Side-chain replacements in a nanobody against a Patella caerulea CARD protein

Our target is a CARD domain-containing protein from Patella caerulea, possibly just one domain of it: MAQNRMSQSDYERIRTNYLYLIENLQAKNITGHLFQYGVIDHDDLEEINLREENKGRKAGVEILITKLRWCAGDSFNLFIKSLEEKGYHEVAQILKVSQYCLNIGYY

Our binder starts as this nanobody, numbered sequentially along the chain: EVQLVESGGGLVQTGGSLRLSCTASGSVSNFLLLGWYRQVPGTQYELVAGITRNGKPIYEDSVKGRFTISRDNAKNTLYLQMNSLKPEDTGMYYCAGVEKGADSMSWGQGTQVTVSS

Folding the sequences together gives this model.
């Protein structure tokens, strides 16, 4: 199932900014947009929102980031769009411009 | 395009201290996020500590209480005070950040930190 996840380059932008996202994002503010755009399904939306409710804001962001790895297609761009539409303009800017020197993993 | 220049890395024994400096060619207050990224050879970059535009510090859990990030706007310099160093803190430390309105991240050339047991 190699095609059922976010591209490595797109996910690296999220992973490298993990700590920033944990500190600056509330996942439940964007799960509705992510569901509407088909990035996550209804079970994902419920799990993220309940995790935030039961374990706090940071736990909600942790589970969101984990699920985004398994979101294929145009999911990164739709995540950015969701952030912008919910007023997370600085978060969206940081993710859009992030660039990494990837270590080439052959082994 | 702002240039970032790191200094202060080196070889230190476990329990030692280092202070990293990052001098910017422009205003450090224009960054949405400015911080220190670490890379161990063969691994990916990780944010160790950062400062948001509003001056809020962010730390990786493993360095909280040992590292202190600070910013001197008058000197356009970002600092990382690294105390109680451990071998797992070893890596290349890059000063990097996102200026407001920029098309890409600004990256320094890096400074090596090596912590021996």

Every structure and every verdict on binding here comes from computation, with no experimental measurement behind it.

Round 1. We begin with T52R and S104F. Binder T52, in CDR2, rests against target Y20, while S104, in CDR3, just grazes target V97. With these tagged on, the binder is predicted to bind far less readily, so the starting design remains our template. No reliable binding geometry emerges. Arginine may be too long for the space beside Y20, but we cannot separate the two replacements.

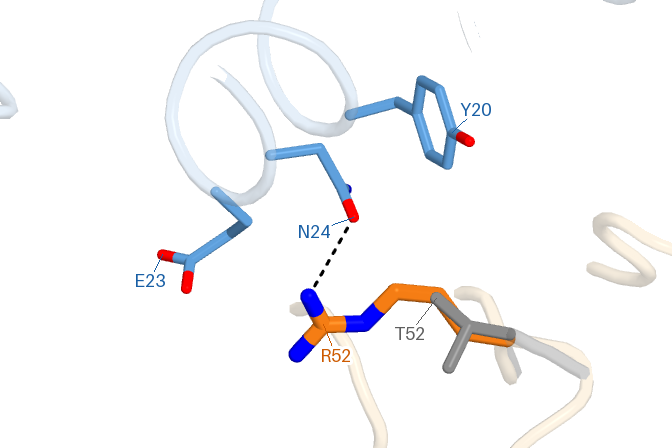
T52R with target Y20, E23 and N24, showing the old side chain in gray, the new in orange and target residues in blue. Dashes in these pictures mark polar contacts in a single prediction; the description keeps to bonds found in a majority of the models.

Round 2. Next come K56M and I58L in CDR2. K56 forms a salt bridge with target E23, and I58 lies against target L19, Y20 and E23. For this variant, no predicted gain or loss; the template stays. Leucine keeps the same neighbors, and methionine leans on E23, perhaps making up in packing what it gives away in charge.

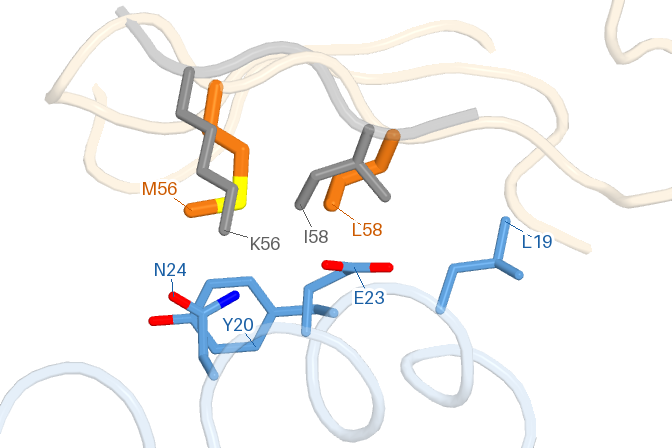
I58L and K56M with target L19, Y20, E23 and N24.

Round 3. Now R53S and K56R, where CDR2 makes salt bridges to target E90 and E23, respectively. Here's my read on the prediction: probably a gain in affinity, and this becomes the template. S53 hydrogen-bonds to E90. R56 keeps the salt bridge and adds hydrogen bonds to the E23 backbone and target N24, as arginine's broad tip allows. In the framework, binder Y37 gains a hydrogen bond to target N17, and binder L47 a backbone-to-backbone one with target T16. The pair may seat the whole nanobody better.

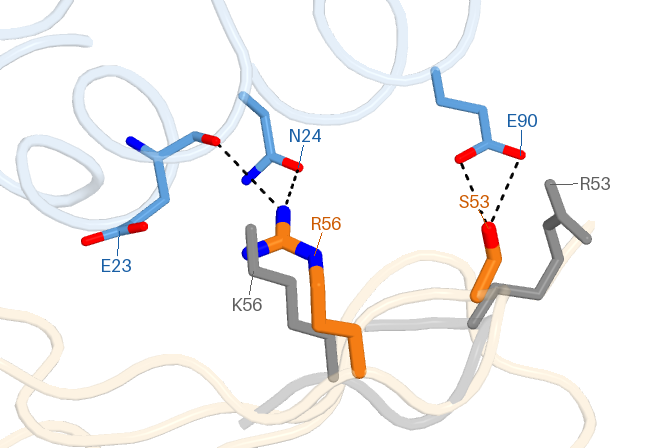
K56R and R53S with target E23, N24 and E90.

Round 4. R56H acts alone on the arginine that engages target E23 and N24. The binder is now expected to bind far less readily, and we keep the template. Histidine only brushes E23, and the backbone bond from binder L47 to target T16 disappears. Shorter and mostly uncharged, histidine presumably cannot reproduce arginine's network.

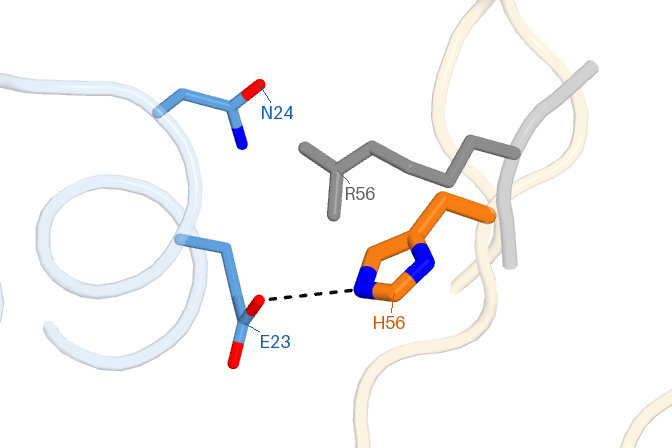
R56H with target E23 and N24.

Round 5. We take R56K, again at target E23 and N24, with S104R at the edge of target V97. This variant is a drop, with weaker predicted binding. Lysine retains only the salt bridge, and R104 skims target V97 and C101. Binder Y37 and L47 lose their hydrogen bonds, and binder L33 loses touch with target I94. That suggests arginine offers more than charge at 56, though S104R may share the blame.

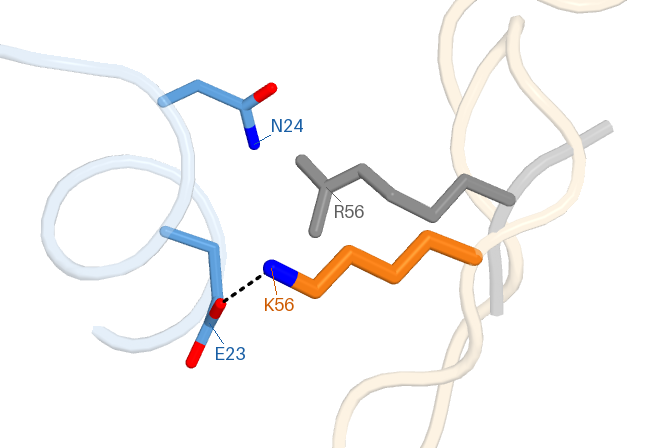
R56K with target E23 and N24.

Round 6. Consider L32V and Y59M. L32, in CDR1, nestles against target E90, Q93 and I94; Y59, in CDR2, lightly touches target L19 and E23. My read of the model is a probable loss in affinity, so the template holds. Valine no longer reaches Q93, and methionine grazes only L19. Binder V98 and E99 pick up contacts with Q93, apparently too little to offset the smaller side chains.

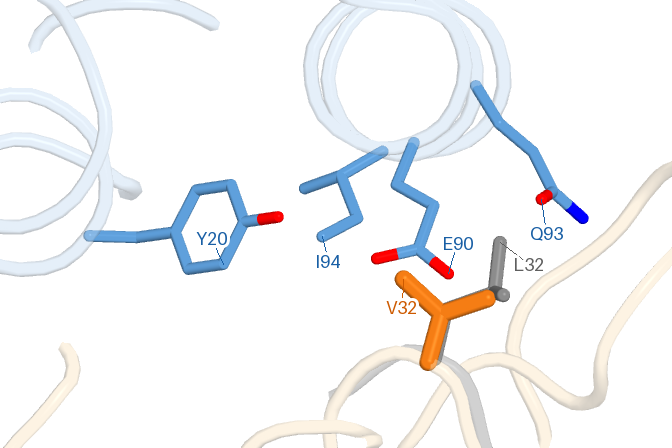
L32V with target Y20, E90, Q93 and I94.

Round 7. Here we have L33W and I58N. L33, in CDR1, contacts target Y20 and I94, and I58 covers target L19, Y20 and E23. So modified, the binder is predicted to engage far less readily, and we set it aside. The model cannot place it with confidence. Tryptophan could crowd the site, or polar asparagine could be a poor cover for a largely hydrophobic patch.

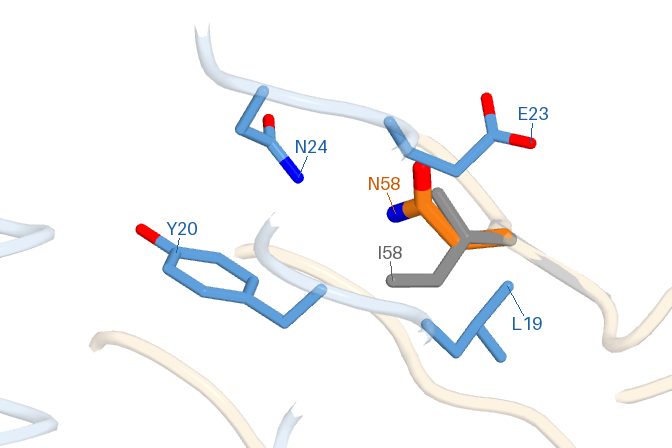
I58N, laid onto the earlier design's pose, with target L19, Y20, E23 and N24.

Round 8. S53A changes the serine bonded to target E90, and M105Q changes a CDR3 methionine that brushes target V97 and S98. We drop this variant, which is computed to bind worse. Glutamine meets V97 and hydrogen-bonds to the backbone of target Q99, but alanine has no hydroxyl for E90. Binder Y37 and L47 also lose contacts with target T16. Those losses plausibly outweigh the new bond.

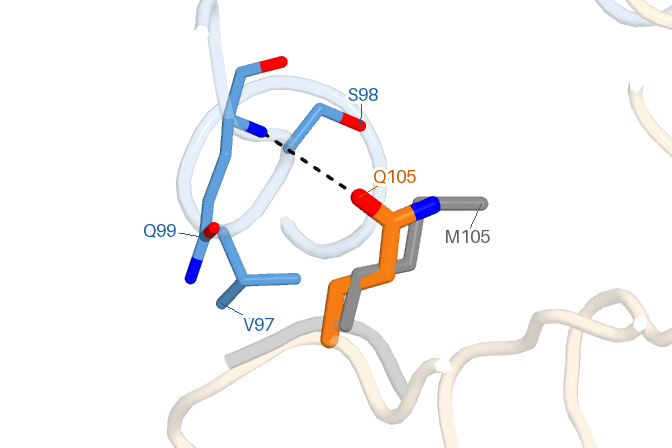
M105Q with target V97, S98 and Q99.

Round 9. On to Y59E and V98I. Y59 sits at the fringe of target L19 and E23, while V98, in CDR3, presses against target I94 and V97. I read the prediction as a probable large loss in affinity; the template is unchanged. There is no dependable complex to inspect. Glutamate might be repelled by E23, or isoleucine's extra carbon might overfill a snug contact.

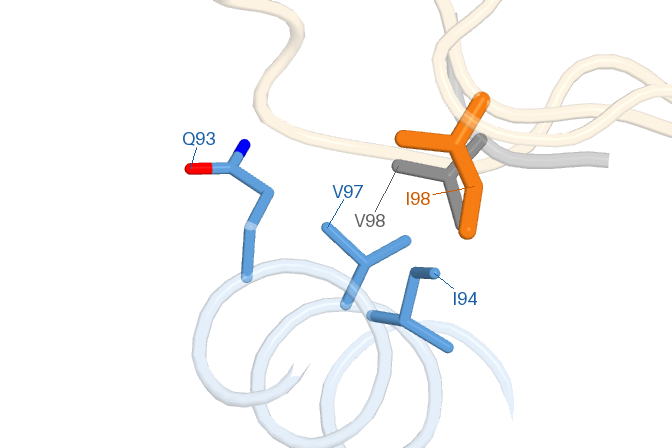
V98I with target Q93, I94 and V97.

Round 10. T52V is a single replacement of the threonine against target Y20. The binder is now predicted to bind more readily, and we adopt it as the template. Valine keeps the Y20 contact, and binder M105 settles against target S98. Exchanging a hydroxyl for a methyl preserves the shape while probably suiting the aromatic ring better.

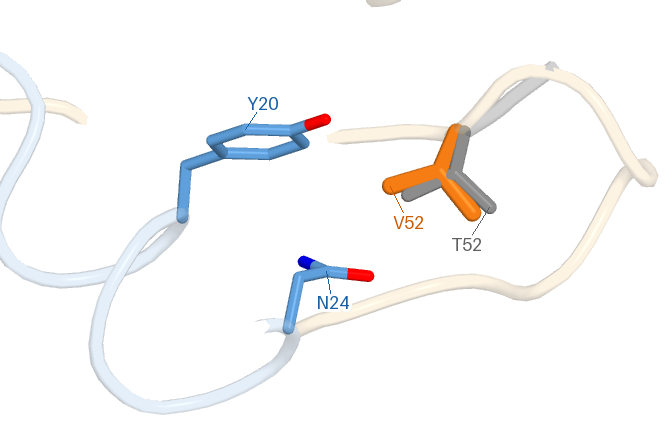
T52V with target Y20 and N24.

Round 11. S104A removes the hydroxyl from a serine that hardly meets target V97. The variant shows no real predicted change, so serine stays. Alanine grazes target V97 and Y100, consistent with a peripheral position where the hydroxyl contributes little.

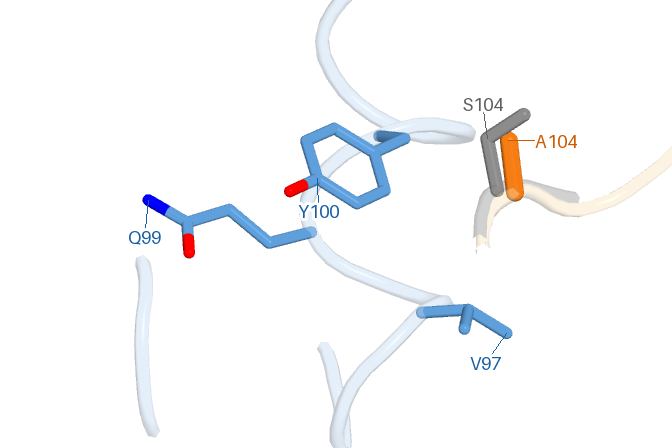
S104A with target V97, Q99 and Y100.

Round 12. Take L33H, at the leucine against target Y20 and I94, with S53E, at the serine bonded to target E90. My reading is that predicted affinity probably falls a long way, and neither is kept. The binding arrangement becomes uncertain. Histidine brings polarity to a hydrophobic contact, and glutamate would face a like charge; either could be responsible.

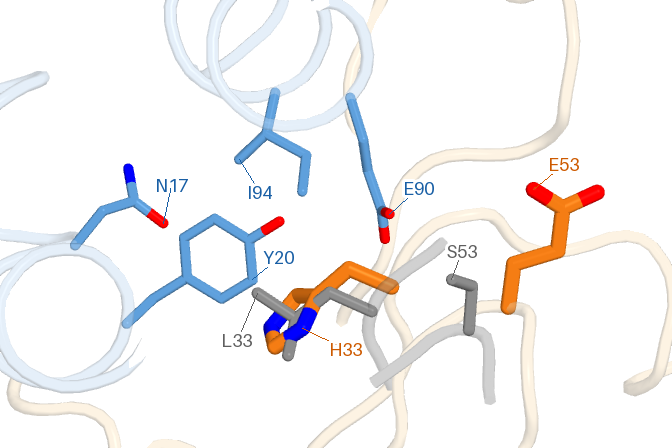
L33H and S53E with target N17, Y20, E90 and I94.

Round 13. Now S53F and M105V, where S53 bonds to target E90 and M105 rests on target S98. With this pair, the binder is expected to bind far less readily, leaving the template in place. No convincing fit is found. Phenylalanine offers E90 bulk without a hydrogen-bond donor, and valine may lack methionine's reach.

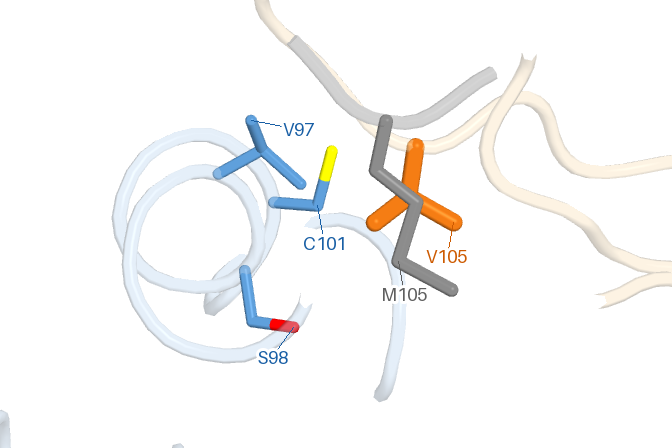
M105V with target V97, S98 and C101.

Round 14. We pair N54D with S104Y. N54, in CDR2, has no consistent target partner, and S104 just skims target V97. This variant is a keeper, predicted to bind better, and becomes the template. D54 still lacks a partner and Y104 only grazes V97, although binder Y45 in the framework gains a backbone hydrogen bond to target T16. The replaced residues' own contacts do not explain the gain.

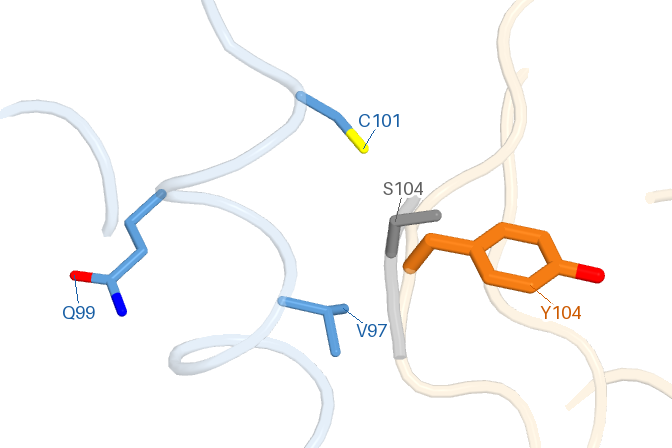
S104Y with target V97, Q99 and C101.

Round 15. Next are L32I and D103F. L32 lies against target E90, Q93 and I94, and D103, in CDR3, brushes target Q93 and V97. My read of the computation is probably no real difference in affinity, so we keep the template. Isoleucine preserves leucine's contacts, presumably because it matches its size, while phenylalanine merely skims V97.

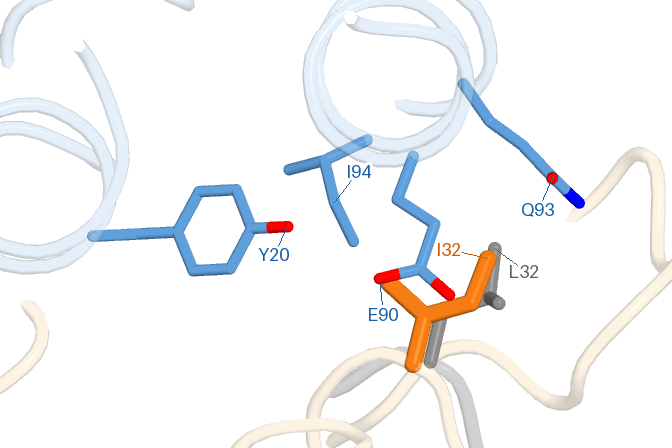
L32I with target Y20, E90, Q93 and I94.

Round 16. L33P changes only the leucine touching target Y20 and I94. The binder is now modelled as binding far less readily, and leucine stays. No trustworthy placement emerges. Proline has less reach and constrains the backbone, so it may both remove the packing and distort CDR1.

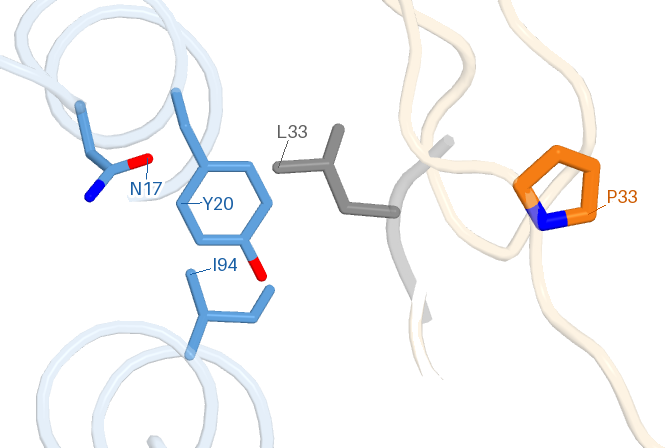
L33P, laid onto the earlier design's pose, with target N17, Y20 and I94.

Round 17. We combine L33Y, beside target Y20 and I94, with D103G, at the margin of target Q93 and V97. This variant is a drop, predicted to bind far worse, with no settled orientation on the target. Tyrosine may fit poorly where leucine sits, though glycine could also loosen CDR3.

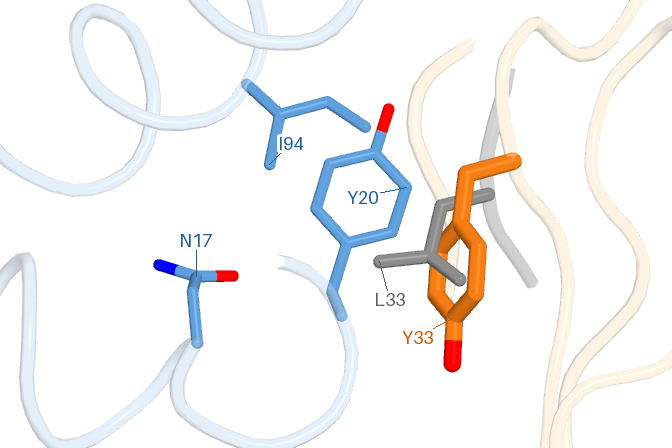
L33Y with target N17, Y20 and I94.

The best design overall is the round 14 template, carrying T52V, R53S, N54D, K56R and S104Y. It is predicted to bind far better than the start, with moderate confidence in the modelled interface: EVQLVESGGGLVQTGGSLRLSCTASGSVSNFLLLGWYRQVPGTQYELVAGIVSDGRPIYEDSVKGRFTISRDNAKNTLYLQMNSLKPEDTGMYYCAGVEKGADYMSWGQGTQVTVSS

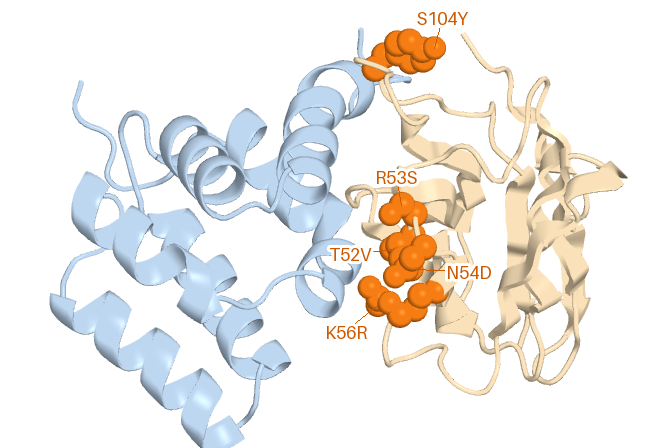
The whole final complex, with the target pale blue, the binder pale orange and side chains that differ from the start as orange spheres.

So what does this helical target surface want? The predictions favor aliphatic side chains over its hydrophobic patches: binder L33, V52 and I58 around target Y20, and binder L32, V98 and M105 along the stretch from target E90 to S98. Leucine and isoleucine look interchangeable at 32 and 58, though each swap came with a second replacement.

At the polar contacts, they favor serine at binder 53 for target E90, and arginine at 56, which in the final model hydrogen-bonds to the target's E23 backbone and N24. The framework contributes too, with binder Y37, Y45 and L47 bonding along target R15 to N17. Binder 104 is peripheral and accepts alanine as well as serine, with tyrosine in the best design.

The predictions argue against proline at binder 33 and histidine at 56. More tentatively, since these came in pairs, avoid aromatic rings at 33, arginine at 52, bulk or negative charge at 53, asparagine at 58 and an acid at 59 near target E23.